A phenylalanine sits on a loop just past the end of a strand in the target, a DUF2922 domain-containing protein from Gemella. It marks a site that also takes in strand residues, one face of a helix and the loop beyond that helix.

The target sequence is: MEKKLNIYFTTDNKKTYHITLSFPKDDLSKSTVEAVAKKIVDTKVLNNDKHTLTGFKKATYTTREVSELQ

The starting binder is a 126-residue nanobody: EVQLVESGGGLVQPGGSLRLSCAASGFSLSKYFAIHWVRRAPGKGEELVARISVKYGTTYYADSVKGRFTISADISKNTAYLQMNSLRVEDTAVYYCARGLDLGEEGFLHLGIDHWGQGTLVTVSS

This is the structural model for those sequences.
Amino acid sequence: MEKKLNIYFTTDNKKTYHITLSFPKDDLSKSTVEAVAKKIVDTKVLNNDKHTLTGFKKATYTTREVSELQ
Amino acid sequence: EVQLVESGGGLVQPGGSLRLSCAASGFSLSKYFAIHWVRRAPGKGEELVARISVKYGTTYYADSVKGRFTISADISKNTAYLQMNSLRVEDTAVYYCARGLDLGEEGFLHLGIDHWGQGTLVTVSS
């Protein structure tokens, strides 16, 4: 089963920006992901010419399963 | 632009050794990023093989490769390496270099992977 973590941020132009992470660490809580997202905002590590991240909005998991047919 | 370029794949006999390289550009290995090696065997899912965080001085290895594979980095070349020893047929896979954020204190802030290279094929066969 393939699991991906999506982290959504608010931006300085009042839009939403997200990143998608493969192989997320096991047993992540919302509070842990929110703390990391706040650190991403504070360190400006993902800011660029197109946007400045201003806050955490939400986090979601996406799961994908592929089953071989008989 | 973030880029990861793998090299060093090839054909090798069981028991042999191979060193993969991952040249990174658009970011520094010495900052808030960890480098991962992930492999995908034909018809199988992806397996996280190894991870290195230069900033925090930490490494991770999957149990399937512990004692045989070593991940390292050369900051002056912004390049990570995977030394693969005692190779087995089951190590045959496409090996991907991948970047993830590592903003952590004590590893709690490791998140998964946000950028992937194109992969390099390793074939272990007689």

All structures and outcomes here are computed predictions, untested by experiment. Residues are numbered sequentially along each chain, without an antibody numbering scheme.

At the start, binder framework residues V38, E46 and W116 meet that phenylalanine, target F23. The binder's CDR1 loop lies against target T43 and V45, while its CDR3 loop spans the helix and the strand carrying target L21 and S22. Each design is made from the current lead, the best binder up to that point.

The first change is G104->A, at a CDR3 glycine that only grazes target K39. With it, the binder is predicted to grip the target about the same. Alanine finds no lasting contact, so its methyl group seems to add nothing, and glycine stays.

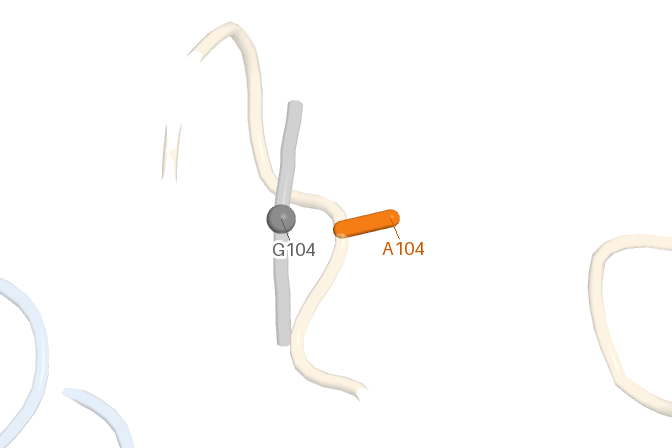
G104->A is shown with the old side chain gray and the new one orange; target residues, blue in other close-ups, are too distant to be drawn. Here and below, any dashes link polar atoms that lie close in one sampled model; the text goes by what most predictions agree on, which may be fewer bonds.

L103->Y replaces a CDR3 leucine that rests against K39 and I40 of the target helix and makes a backbone hydrogen bond to that lysine. The computed effect on binding is favorable, and this design becomes the current lead. Tyrosine lies along target V36, K39, I40 and T43 and hydrogen-bonds to T43, although binder L101 loses target V45. The ring probably covers more of the helix while bringing its hydroxyl to a polar partner.

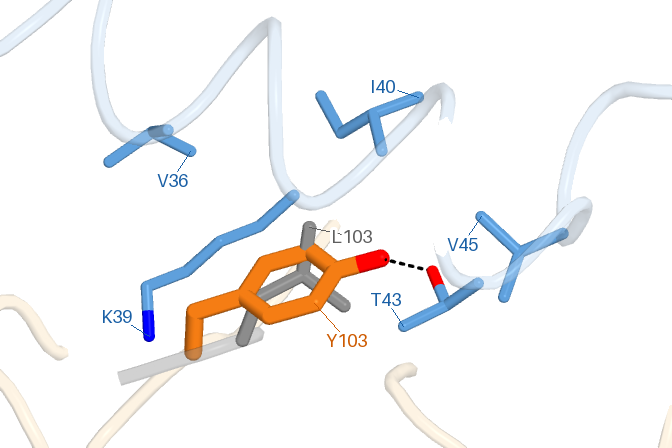
L103->Y is shown with target V36, K39, I40, T43 and V45.

F108->D puts an acid in place of a CDR3 ring that touches target L28, T32 and V36. In the model, the binder appears to match the current lead, and the change is not kept. Aspartate only brushes target K25, while binder L109 picks up target V36, which may make up for the missing ring.

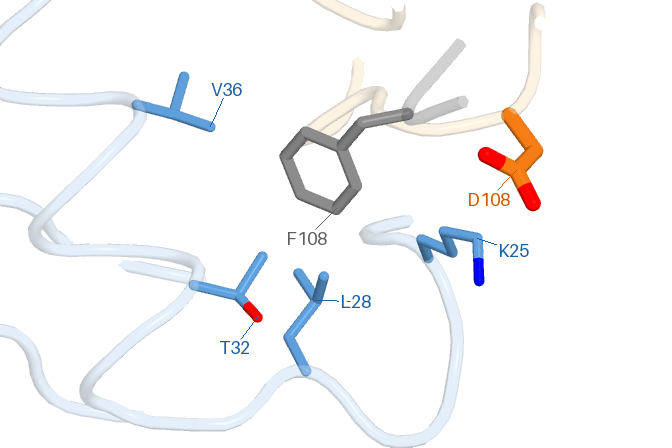
F108->D is shown with target K25, L28, T32 and V36.

In CDR1, Y32->D replaces a tyrosine that leans on target T43 and V45. This binder is predicted to grip the target worse, so tyrosine stays. The model cannot place the binder reliably, leaving no new contacts to read. A short, charged side chain is plausibly a poor cover for the methyl groups of threonine and valine.

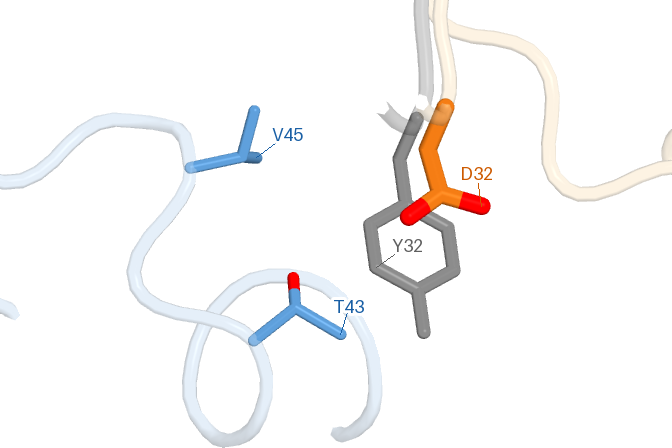
Y32->D is shown with target T43 and V45.

L101->F enlarges a CDR3 leucine that touches target I40 and L46. The predicted effect on binding is strongly favorable, and the change joins Y103 in the current lead. Phenylalanine keeps those partners and adds target I19, L21 and V45, while binder V38 loses target F23. The ring seems to fill a hydrophobic patch between strand, helix and loop that leucine only partly covers.

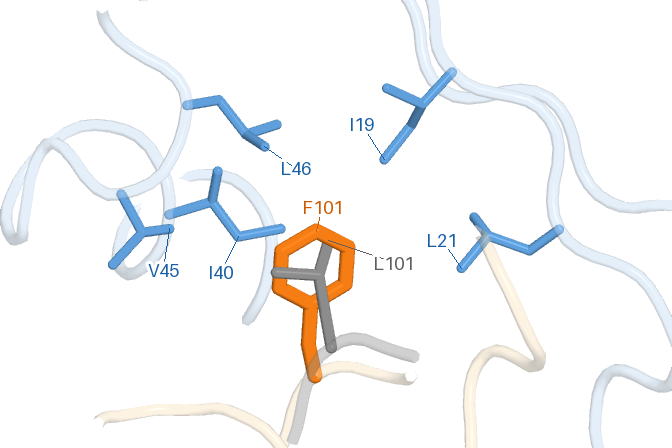
L101->F is shown with target I19, L21, I40, V45 and L46.

G112->F adds a ring to a CDR3 glycine that skims target L21, S22, F23 and P24. With it in place, the binder is expected to fall far short of the current lead, and glycine stays. The ring reaches target L5, L21 and L28, and some contacts form elsewhere. However, binder H110 loses its backbone hydrogen bond with target K25, binder L111 loses target L5, and binder Y103 loses target V36. The added bulk probably displaces neighbors that were already well seated.

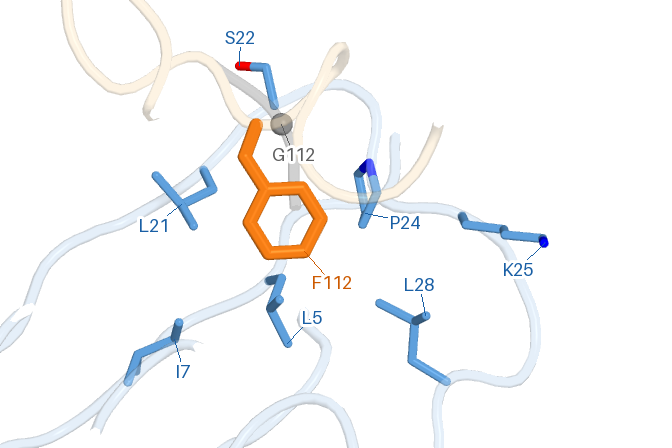
G112->F is shown with target L5, I7, L21, S22, P24, K25 and L28.

One design combines F101->T and L109->V in CDR3. The phenylalanine spans target I19, L21, I40, V45 and L46, whereas the leucine makes only glancing contact with target K25, L28 and T32. This binder is predicted to grip far worse, and neither change is kept. No dependable arrangement of the complex emerges. Loss of the ring is the likelier cause, though the two effects cannot be separated.

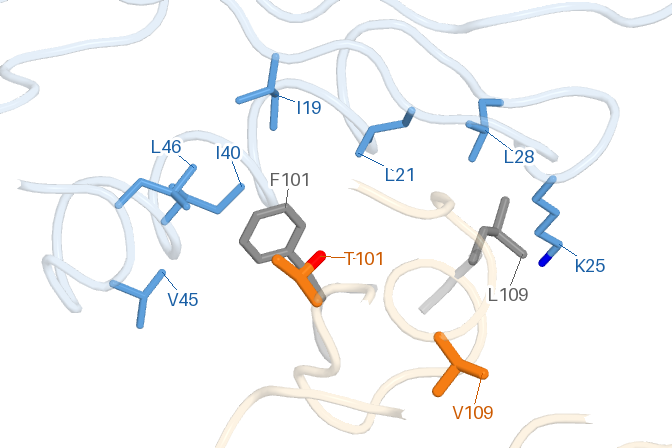
F101->T and L109->V are shown with target I19, L21, K25, L28, I40, V45 and L46.

Y103->W comes paired with I113->S. The tyrosine lies along the target helix, bonded to T43, and the CDR3 isoleucine shares a backbone hydrogen bond with target S22. The computed effect on binding is strongly unfavorable, and both changes are dropped. Tryptophan keeps target V36, K39 and I40 but loses T43, serine keeps the backbone bond, and binder F101 loses target V45. The missing tyrosine hydroxyl may matter, but either change could contribute.

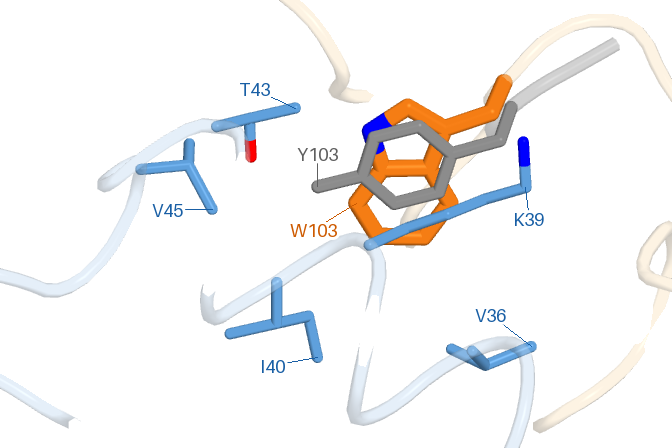
Y103->W is shown with target V36, K39, I40, T43 and V45.

G100->S and F108->G alter two CDR3 residues that have no persistent target contact in the current lead. With both in place, the binder is predicted to outbind that lead, and so replaces it. S100 still has no steady partner, and G108 merely grazes target V36. Elsewhere, binder E106 takes over from E105 in a salt bridge with target K39 and lies against that lysine, while binder H110 settles against target K25. The gain may come from a reshaped loop, and neither change can be credited alone.

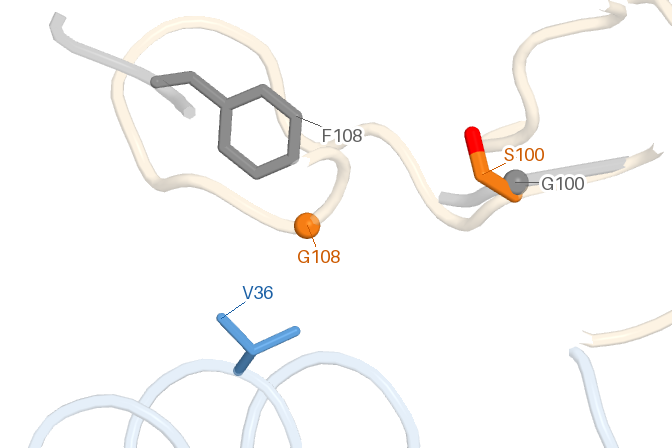
F108->G and G100->S are shown with target V36, the old binder laid onto the new pose.

G108->W puts the largest side chain on the new glycine beside target V36. This binder is predicted to grip worse, so glycine stays. Tryptophan finds no stable partner, and binder E106 loses its salt bridge with target K39. A bulky residue may disfavor a loop shape that glycine permits.

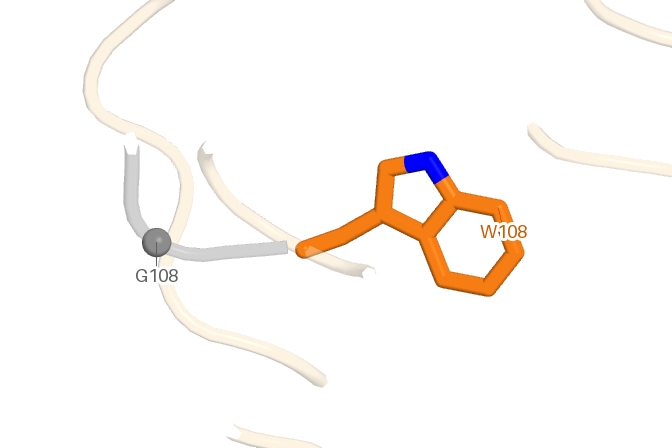
G108->W is shown with the old binder laid onto the new pose and no target residue near enough to draw.

F101->L restores leucine where the ring bridges target I19, L21, I40, V45 and L46. The modelled effect on binding is strongly unfavorable, and phenylalanine is retained. Leucine reaches only target I40, and binder W116 loses a hydrogen bond to target S22. This mirrors the earlier gain and suggests that the patch needs the breadth of a ring as well as hydrophobicity.

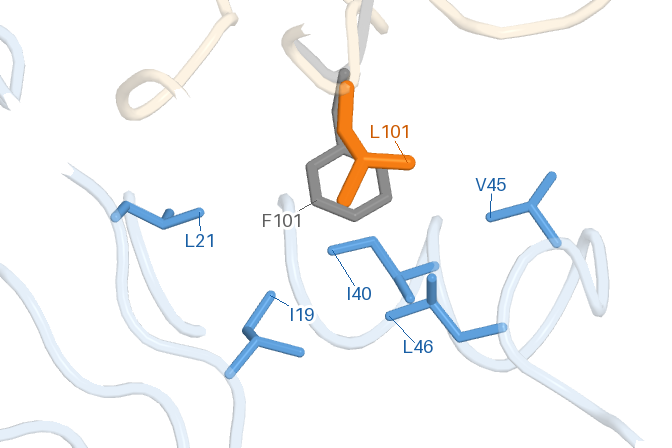
F101->L is shown with target I19, L21, I40, V45 and L46.

Y103->L restores leucine where tyrosine covers target V36, K39, I40 and T43, hydrogen-bonding to T43 and the K39 backbone. In the model, this binder appears to underperform the current lead, and tyrosine stays. Leucine touches only target K39, whose salt bridge passes from binder E106 back to E105. Leucine probably lacks both the reach and the polar tip that suit this helix.

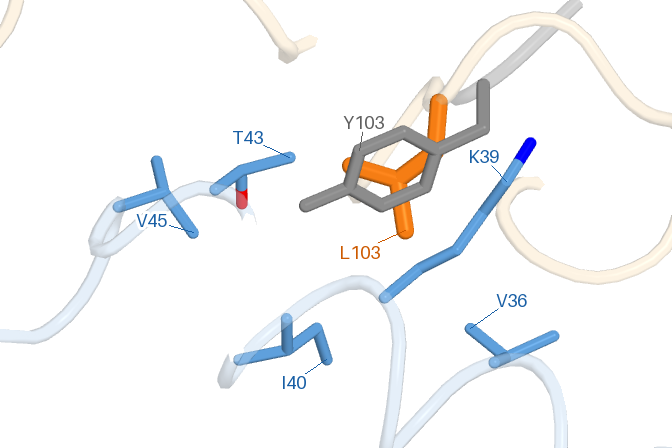
Y103->L is shown with target V36, K39, I40, T43 and V45.

G112->R gives a long, charged side chain to the glycine that skims target L21 through P24. The binder is predicted to grip worse, and the change is set aside. Arginine lies against target F23 and P24 and hydrogen-bonds to the F23 backbone. Meanwhile, target L21 trades binder F101 for L111, and the binder's E106 salt bridge disappears. As with phenylalanine here, new local contacts seem to come at the expense of the wider loop's fit.

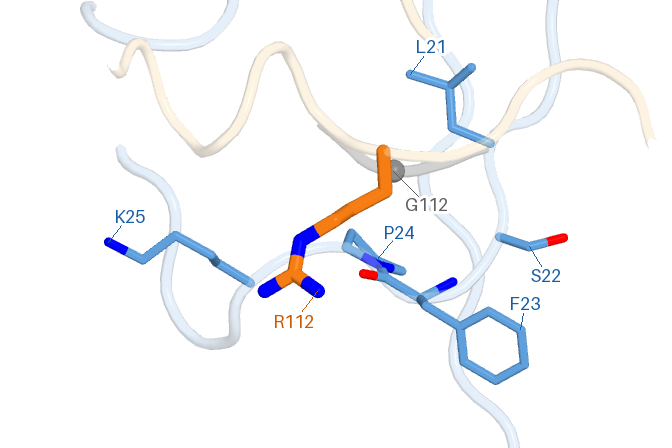
G112->R is shown with target L21, S22, F23, P24 and K25.

Y103->Q exchanges the ring along target V36, K39, I40 and T43 for a flexible amide. The computed effect on binding is strongly unfavorable, so tyrosine remains. Glutamine touches only target V36 and reproduces none of tyrosine's hydrogen bonds. Binder F101 also loses target V45, and binder E106 loses target K39. A polar group apparently does little here without a ring to position it.

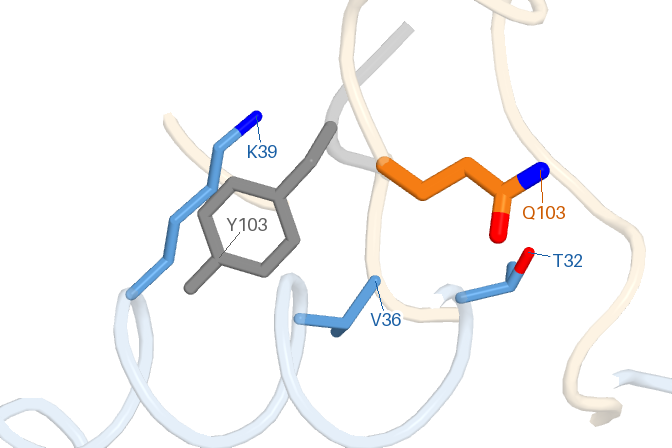
Y103->Q is shown with target T32, V36 and K39, the old binder laid onto the new pose.

L111->F enlarges a CDR3 leucine nestled among target L5, V33 and V36. With it in place, the binder is expected to underperform the current lead, and leucine stays. Phenylalanine keeps those partners and adds target L28 and T32, but binder E106 parts from target K39. The ring may shift the loop enough to cancel the value of its extra contacts.

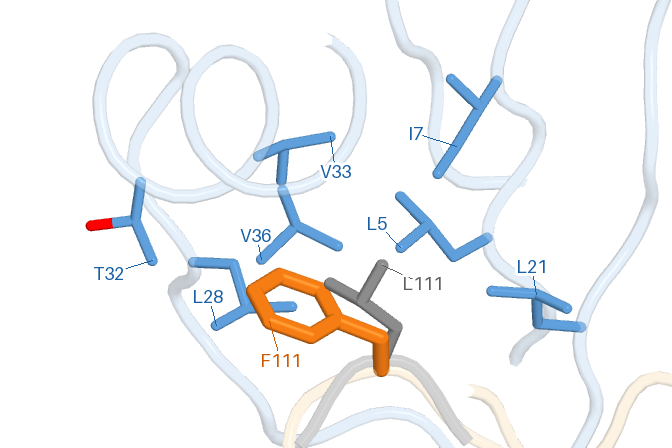
L111->F is shown with target L5, I7, L21, L28, T32, V33 and V36.

I113->S now comes alone, at the residue whose backbone pairs with target S22. This binder is predicted to grip worse, and isoleucine is kept. The backbone bond survives, but binder W116 loses its hydrogen bond to target S22, and the binder's E106 salt bridge opens. Isoleucine, which favors an extended backbone, may support the loop's shape in a way serine does not.

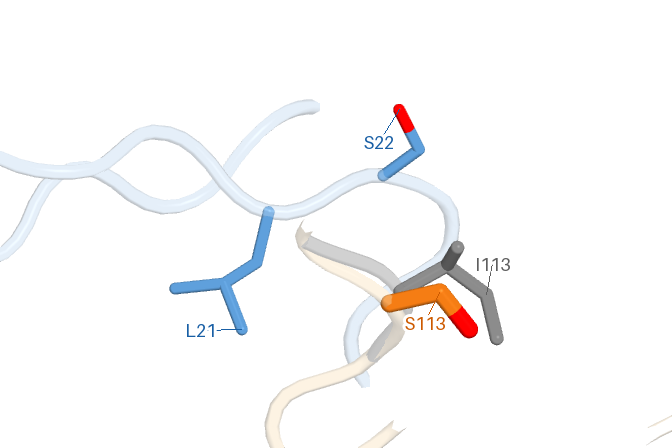
I113->S is shown with target L21 and S22.

F101->Y and G112->K together add a hydroxyl to the ring in the target's hydrophobic patch and a charge to the glycine beside target L21 through P24. The predicted effect on binding is strongly unfavorable, and neither is carried forward. The binder's placement is too uncertain to yield contacts. Burying a hydroxyl could be costly, as could crowding at binder position 112, but this design isolates neither.

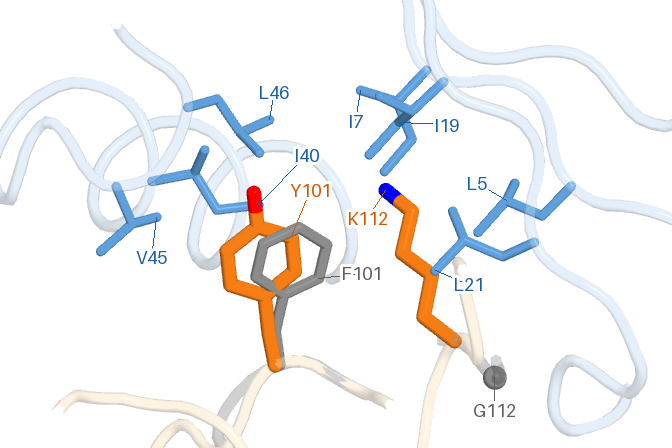
F101->Y and G112->K are shown with target L5, I7, I19, L21, I40, V45 and L46, the variant laid onto the earlier design's pose.

H110->W replaces a CDR3 histidine that touches target K25, L28 and T32 and shares a backbone hydrogen bond with that lysine. As modelled, the binder appears to fall short of the current lead, so histidine stays. Tryptophan keeps only target K25, without the bond. Binder L109 and L111 gain contacts, but binder F101 loses target L21 and binder E106 loses target K39. The larger ring probably cannot sit where histidine does.

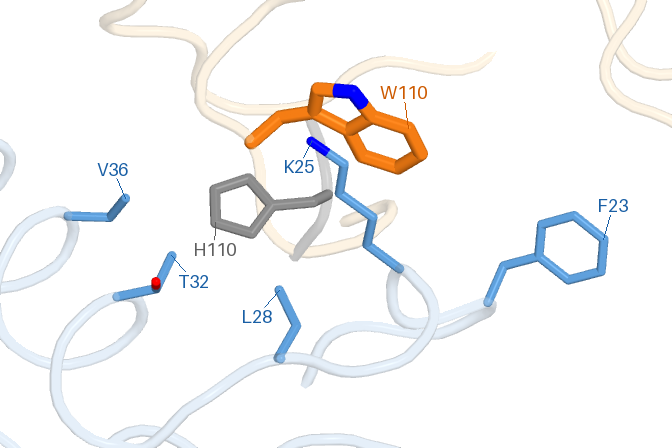
H110->W is shown with target F23, K25, L28, T32 and V36.

G108->M places a flexible hydrophobic chain on the glycine that grazes target V36. This binder is predicted to grip worse, and glycine is retained. Methionine does rest against target V36, but the bridge from binder E106 to target K39 is lost. As with tryptophan, the cost may lie in an altered loop shape.

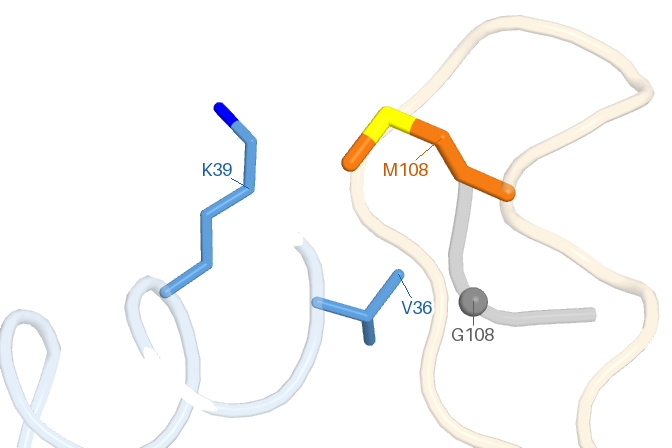
G108->M is shown with target V36 and K39.

The best design overall carries G100->S, L101->F, L103->Y and F108->G. It is predicted to bind far better than the starting nanobody, and its interface is modelled with confidence.

Its sequence is: EVQLVESGGGLVQPGGSLRLSCAASGFSLSKYFAIHWVRRAPGKGEELVARISVKYGTTYYADSVKGRFTISADISKNTAYLQMNSLRVEDTAVYYCARSFDYGEEGGLHLGIDHWGQGTLVTVSS

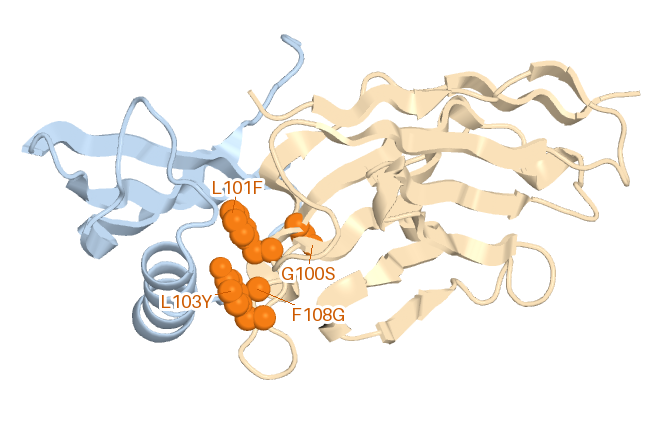
The whole final complex is shown with the target pale blue, the binder pale orange and the side chains that differ from the start as orange spheres.

Against this target, the predictions favor an interface built on two aromatic residues in CDR3. Binder position 101 does best with phenylalanine, spanning target I19, L21, I40, V45 and L46. Position 103 does best with tyrosine, which covers the target helix and hydrogen-bonds to it. Leucine is poorer at both, and glutamine is far poorer at 103.

Around them, the predictions favor keeping binder Y32 against target T43 and V45, binder L111 among target L5, V33 and V36, and binder H110 and I113 paired with the backbone of target K25 and S22. The binder's framework E46 and W116 cover target F23, though neither is varied. Glycine at binder 108, together with serine at 100, accompanies a salt bridge from binder E106 to target K39. Many poorer designs lose that bridge, but no change tests its own worth.

The predictions disfavor aspartate at binder position 32, serine at 113, larger rings at 110 and 111, and bulky replacements for the glycines at 108 and 112. Several such changes gain local contacts yet lower the predicted binding, so a new contact appears useful only when the rest of CDR3 stays well seated.